The target is a bacterial molybdenum cofactor cytidylyltransferase.

Target sequence: MILAAGSSSRMGTPKQALRLHGGSLLRRTALAALDAGCAPVIVVTGANAEVSRGEIEGLDVVEAFNPAWEMGMGSSVRTGMEALDRVGPDVETAVLLVCDQPHVTADVVLGLIAAHVHAARPLTASAYGGAAGVPAVFSRALFGELRAIEGAAGAREVIRRHAASAHLVPFALGEVDVDTPEDFARVSAEAERGSGAGVRDG

Starting minibinder: MEEKVYKVKRNNPLRFFQELAKEDEELIFAAAYAVKVGRRLPLGEEKTLEYGNFRIRVRKEEDGDYTLWARRL

Backbone model:
Amino acid sequence: MILAAGSSSRMGTPKQALRLHGGSLLRRTALAALDAGCAPVIVVTGANAEVSRGEIEGLDVVEAFNPAWEMGMGSSVRTGMEALDRVGPDVETAVLLVCDQPHVTADVVLGLIAAHVHAARPLTASAYGGAAGVPAVFSRALFGELRAIEGAAGAREVIRRHAASAHLVPFALGEVDVDTPEDFARVSAEAERGSGAGVRDG
Amino acid sequence: MEEKVYKVKRNNPLRFFQELAKEDEELIFAAAYAVKVGRRLPLGEEKTLEYGNFRIRVRKEEDGDYTLWARRL
């Protein structure tokens, strides 16, 4: 499940369509999930939904439009869970991604799934910046809480509630997000240097 | 240790890792690394690698799935 419903108000342009090596932020995240072997891949859209739809065109993904995107991330998580219940009712595990973390790759997602199976806990979350966050893996035991999220906190509330019993996977580069034009400029410069020398893994 | 053979569906890594957890949970991370390497292989190609206490040969089959041969060193 990929959350891409935000308005990008501080960016001034739809961040879902901002381009790095390998495509837009949204397209890169969708490809990371697909290449890690996730199925179904659900993309929750909202603000700028037509732009997001263009970026995922041709991919084996399911778009889920959240008309209540102004209510915050909680409504987007619920929308994604409703789509998952419809297209993947037998799924036992859900991976939650956001599109503003440019260093989340297929290798990061695959490694998180492996860690989740090894730890055998209901929640496996990424650890960075002194906190637990996304990317995160939720077993079916937690799906009811994901369906019941209210308010703007989104999945962070569920992650925080279960953090003491969760398996935490260090992912220092997860702290890097794209929220402002300055963030995008920094990440773009790093990507150009990295692509010339090799692929950075997390 | 004897060499073991695993057939891995490229679109269901969770089930593969769950099967490994029943047999040899130390192998999960080596196998995840081997699948990561295999993902970049051309169809029909293979590569041998070492990760932790394991030597793994990974082959990307013509249908895009993987075969792994794993041996503890």

Every structure and binding outcome here comes from computation, not from experiment.

## Variant 1: L14->M, F17->Q, K36->T

Binder residues L14 and F17 sit in helix 1, and K36 in helix 2. The starting design, our current lead, has no reliable docked position, so their contacts are unknown. The computed result is weaker binding. The variant does not dock reliably either, and the three mutations cannot be judged separately.

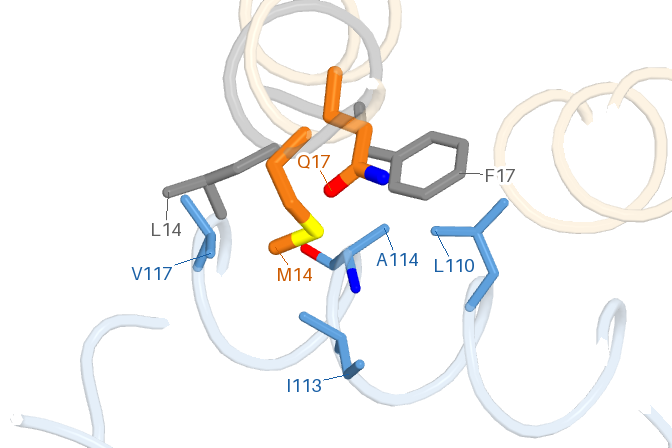
F17->Q and L14->M near target L110, I113, A114 and V117, with the old binder overlaid on the new pose (old side chains gray, new ones orange, target residues blue). Here and below, any dashes link polar atoms that lie close in one sampled model; the discussion ignores those that don't recur across predictions.

## Variant 2: A32->M, R40->Q

These mutations enlarge an alanine and remove a positive charge in binder helix 2, where neither residue has a known partner. With both introduced, the prediction is impaired binding. Placement stays uncertain, so no contact explains the loss.

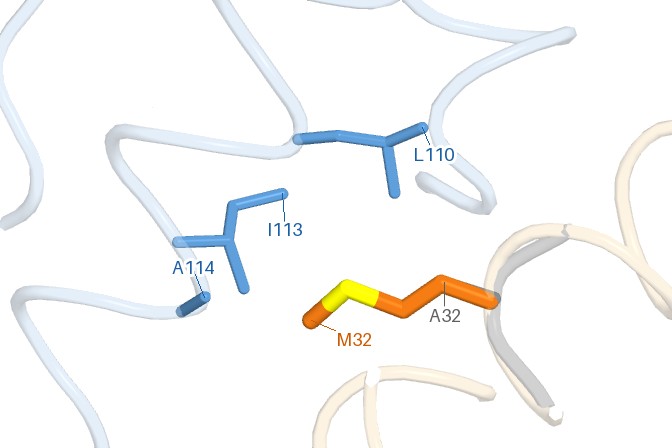
A32->M near target L110, I113 and A114, with the old binder overlaid on the new pose.

## Variant 3: E25->L

Leucine replaces an acidic residue in binder helix 2 that has no established contacts. The model estimates that this diminishes binding. The added hydrophobic surface does not produce a well-defined complex.

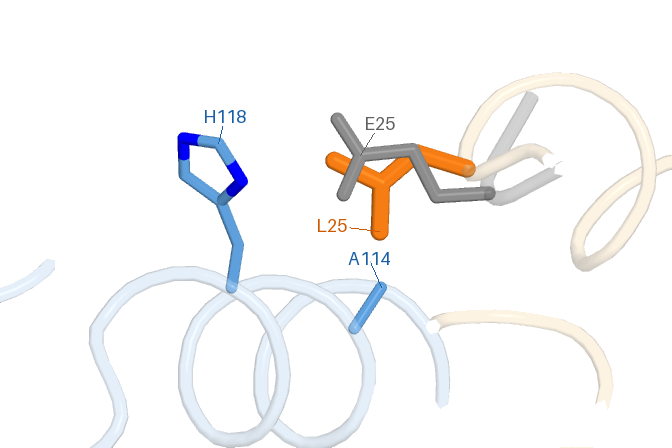
E25->L near target A114 and H118, with the old binder superimposed on the new pose.

## Variant 4: K36->Y

The binder's flexible, charged K36, whose partners are unknown, becomes an aromatic residue. Swapping in tyrosine is expected to make a weaker binder. The docking remains too uncertain to say why.

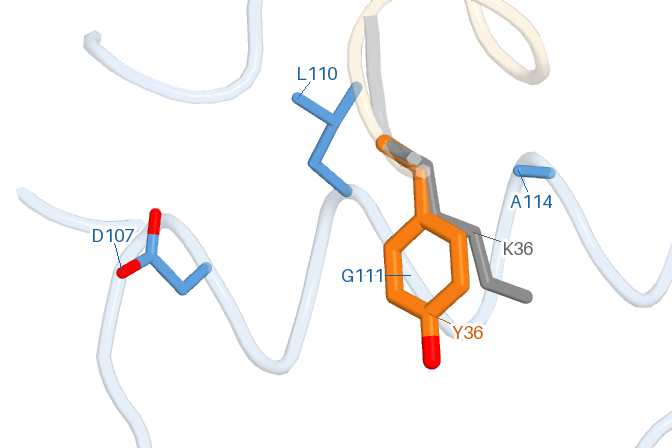
K36->Y near target D107, L110, G111 and A114, with the old binder overlaid on the new pose.

## Variant 5: A21->V, R39->K

These are modest changes in binder helices 1 and 2 respectively, at positions without assigned contacts. They leave the modelled hold on the target looser than the current lead's. Again, there is no dependable interface to interpret.

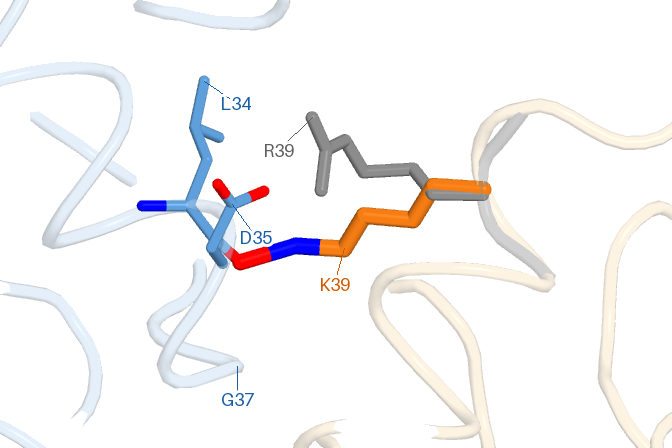
R39->K near target L34, D35 and G37, with the old binder superimposed on the new pose.

## Variant 6: E25->L, K36->F

Two charged residues in binder helix 2, neither with a known partner, become hydrophobic. Predicted affinity goes down. The binder still finds no clear resting place on the target.

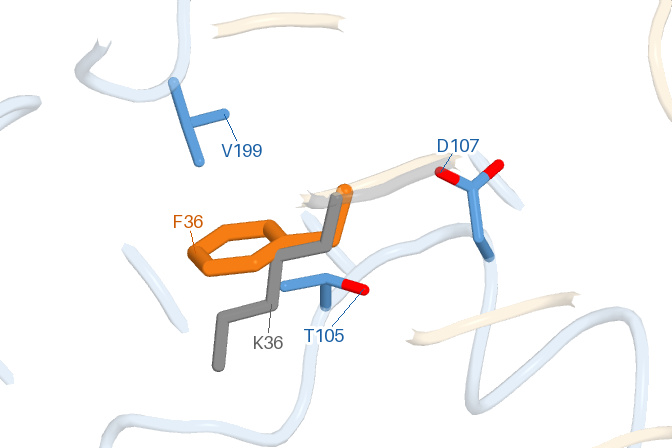
K36->F near target T105, D107 and V199, with the old binder overlaid on the new pose.

## Variant 7: N11->S

This shortens a polar residue in a binder loop, also without defined contacts. The calculation gives weaker binding. With the position still unresolved, the cause is unclear and the starting design remains the current lead.

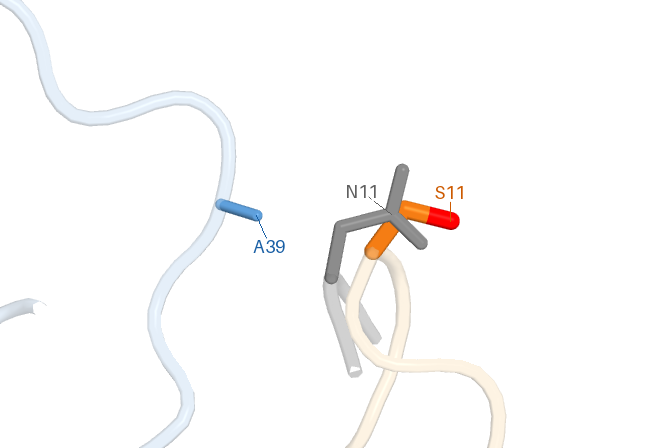
N11->S near target A39, with the old binder superimposed on the new pose.

## Variant 8: K36->Q

K36 in binder helix 2, still without an identifiable partner, trades its charge for a neutral amide. With glutamine introduced, the predicted verdict is a large improvement, and this becomes the current lead.

The binder now docks convincingly. Q36 hydrogen bonds to the backbone of target D107 and rests against D107 and L110, both in a target helix. Glutamine probably has the right reach and geometry for that bond: threonine is shorter, the aromatics are bulkier, and lysine carries a charge that is costly to bury.

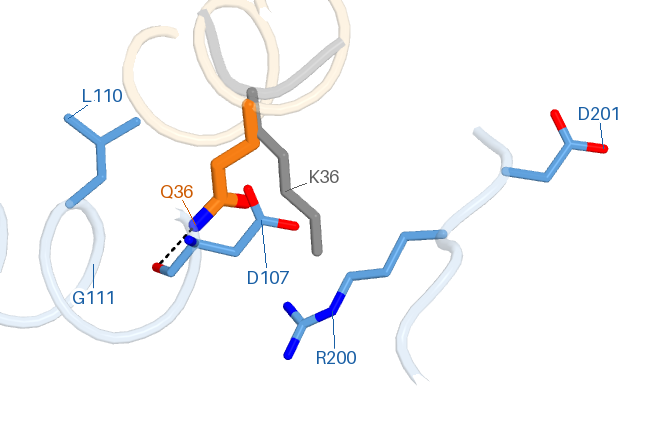
K36->Q with target D107, L110, G111, R200 and D201.

## Variant 9: P13->Y, L14->Y, F29->L

In binder helix 1, P13 touches target G37 and L110, while L14 touches target T93 and I113. F29 in helix 2 lies against target A115 and H118. The model estimates that the three mutations together boost binding, and all are carried forward.

Y13 meets target A36 and L110. Y14 keeps the leucine's partners, adds target V117 and hydrogen bonds to target E92, while L29 sits against target A114 and H118. Elsewhere, binder Q18 trades target V117 for a hydrogen bond to E92, and binder I28 picks up V117. Binder Q36 and R39 lose touch with target L110 and D35 respectively.

Tyrosine plausibly suits position 14 because its ring covers nonpolar surface while its hydroxyl can reach an acid, but no single mutation can take the credit.

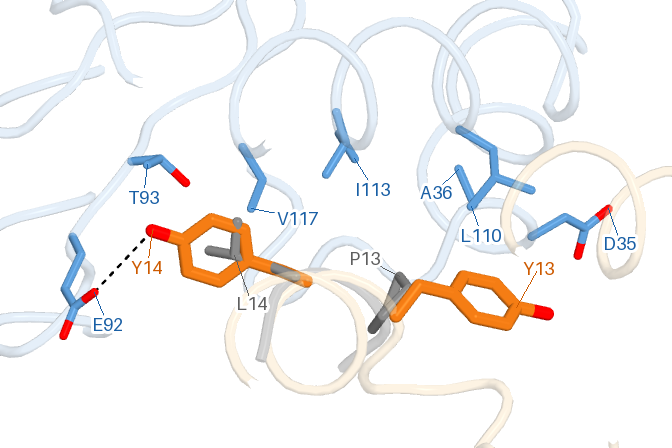
L14->Y and P13->Y with target D35, A36, E92, T93, L110, I113 and V117.

## Variant 10: L29->A

L29 in binder helix 2 contacts target A114 and H118. Swapping in alanine is predicted to leave a weaker binder, so leucine stays.

A29 makes no consistent contact, and neighbouring I28 loses target V117. A methyl group is probably too short to reach the target helix from here.

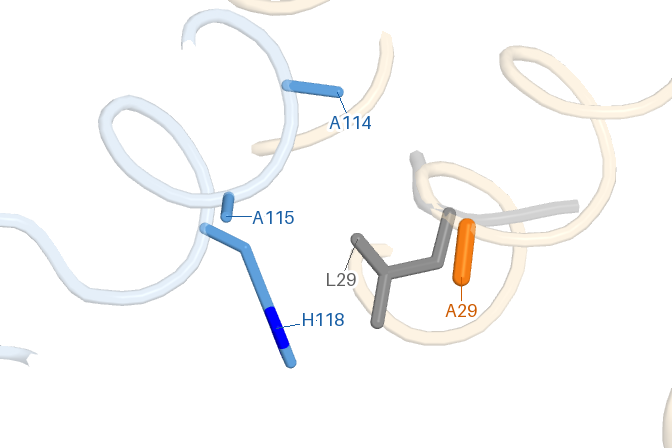
L29->A with target A114, A115 and H118.

## Variant 11: A21->R, R39->F

A21 in binder helix 1 only grazes target V117, and R39 in helix 2 forms a salt bridge with target D107. The pair of mutations leaves the modelled grip tighter, making this the current lead.

R21 lies along target V117 and hydrogen bonds to the backbone of V117 and H118. Arginine is well suited to reaching free carbonyls near the end of a helix. F39 gives up the salt bridge but covers target A106, D107 and L110, and burying that surface may be worth more than an exposed ion pair. Either mutation, or both, could account for the gain.

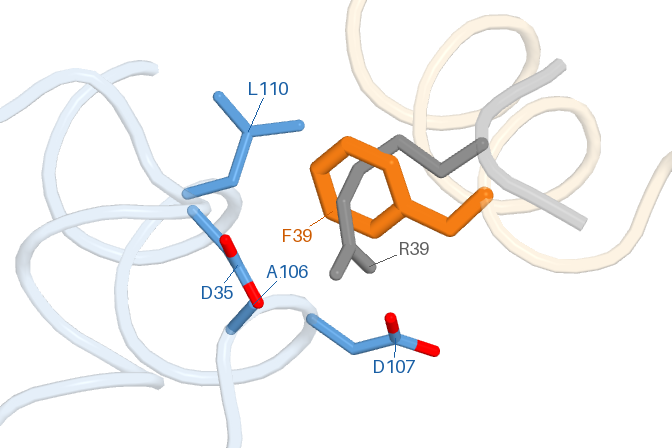
R39->F with target D35, A106, D107 and L110.

## Variant 12: Y13->Q, E25->D

In the current lead, Y13 of helix 1 covers target A36, G37 and L110, while E25 of helix 2 just brushes target H118. Predicted affinity falls sharply, and neither mutation is kept.

Q13 retains only L110, and binder Y14 loses its hydrogen bond to target E92. D25 is as marginal as the glutamate was. Losing the ring at 13 looks the likelier cause, although the two effects are not separated.

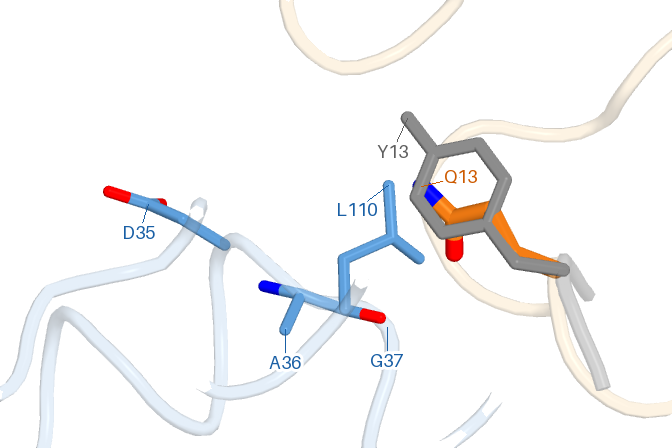
Y13->Q with target D35, A36, G37 and L110.

## Variant 13: Y13->W

The binder's Y13, resting on target A36, G37 and L110, receives a larger ring system. The computed outcome is weaker binding, so tyrosine stays.

W13 keeps A36 and L110 but misses G37. Binder F17 also loses target I113, and binder L29 loses target A114. The indole may be too bulky here, nudging both binder helices out of their close fit.

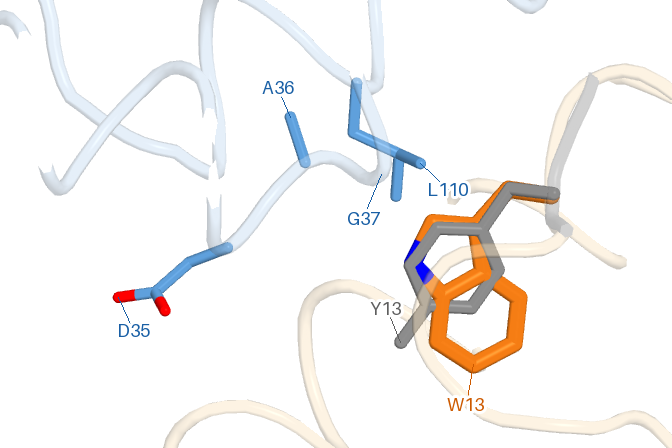
Y13->W with target D35, A36, G37 and L110.

## Variant 14: L29->E, Q36->Y

Both positions are in binder helix 2. L29 touches target A114 and H118, and Q36 lies against target D107 and bonds to its backbone. With these mutations introduced, binding is expected to suffer badly, and the current lead is unchanged.

E29 stays against H118 and hydrogen bonds to it, but loses A114. Y36 still touches D107, without the backbone bond. Binder E25 settles against target H118, but I28 loses target V117, and F39 and R40 lose their respective contact and salt bridge with target D107. The gains at H118 apparently cannot offset this wider disruption, which either mutation could cause.

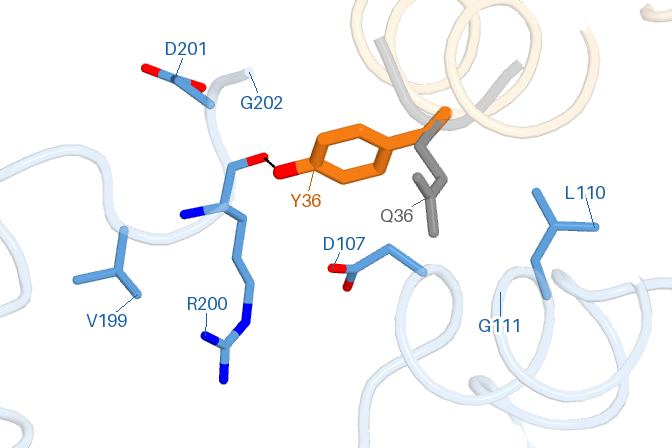
Q36->Y with target D107, L110, G111 and V199 through G202.

## Variant 15: Q36->F

This changes only the binder's Q36, which contacts target D107 and hydrogen bonds to its backbone. The model estimates greatly diminished binding, so glutamine stays.

F36 still leans on D107, but its side chain cannot form that bond. Together with the tyrosine variants, this suggests that the position needs a precisely placed polar group that a ring cannot replace.

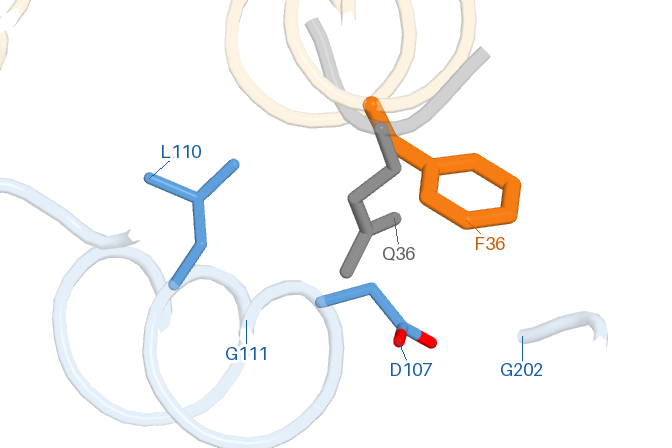
Q36->F with target D107, L110, G111 and G202.

## What this target wants from a binder

The best design is variant 11, carrying P13->Y, L14->Y, A21->R, F29->L, K36->Q and R39->F. It is predicted to bind far better than the start, with a confidently modelled interface.

Final sequence: MEEKVYKVKRNNYYRFFQELRKEDEELILAAAYAVQVGFRLPLGEEKTLEYGNFRIRVRKEEDGDYTLWARRL

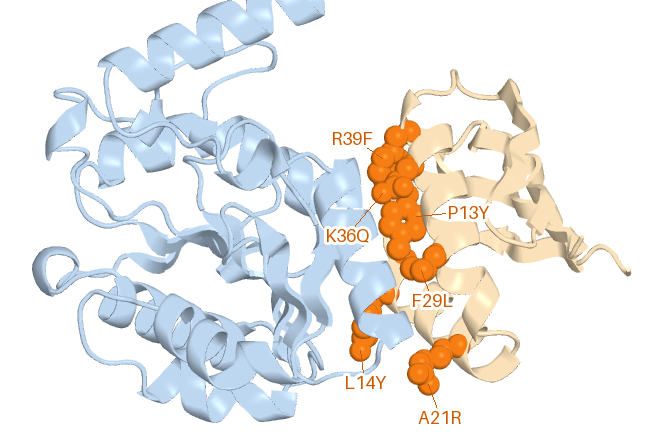
The whole final complex, with the target pale blue, the binder pale orange and side chains that differ from the start as orange spheres.

The predictions favor covering the target helix from A106 to H118 with hydrophobic side chains. Binder F17 spans target L110, I113, A114 and V117. Binder I28 and L29 cover the end around A114 and H118, while V35 and F39 meet L110. Tyrosines at binder positions 13 and 14 extend this coverage to target A36, G37 and T93.

Around that core, they favor well-placed polar groups. The clearest case is binder Q36, bonded to the backbone of target D107. Binder R40 forms a salt bridge with the same aspartate, Y14 and Q18 bond to target E92, and R21 reaches the backbone of target V117 and H118, though their individual contributions are not established.

The predictions disfavor lysine or an aromatic at binder position 36, alanine at 29 and tryptophan at 13. Glutamine at 13 and glutamate at 29 also look unfavorable, but each appears only alongside another mutation.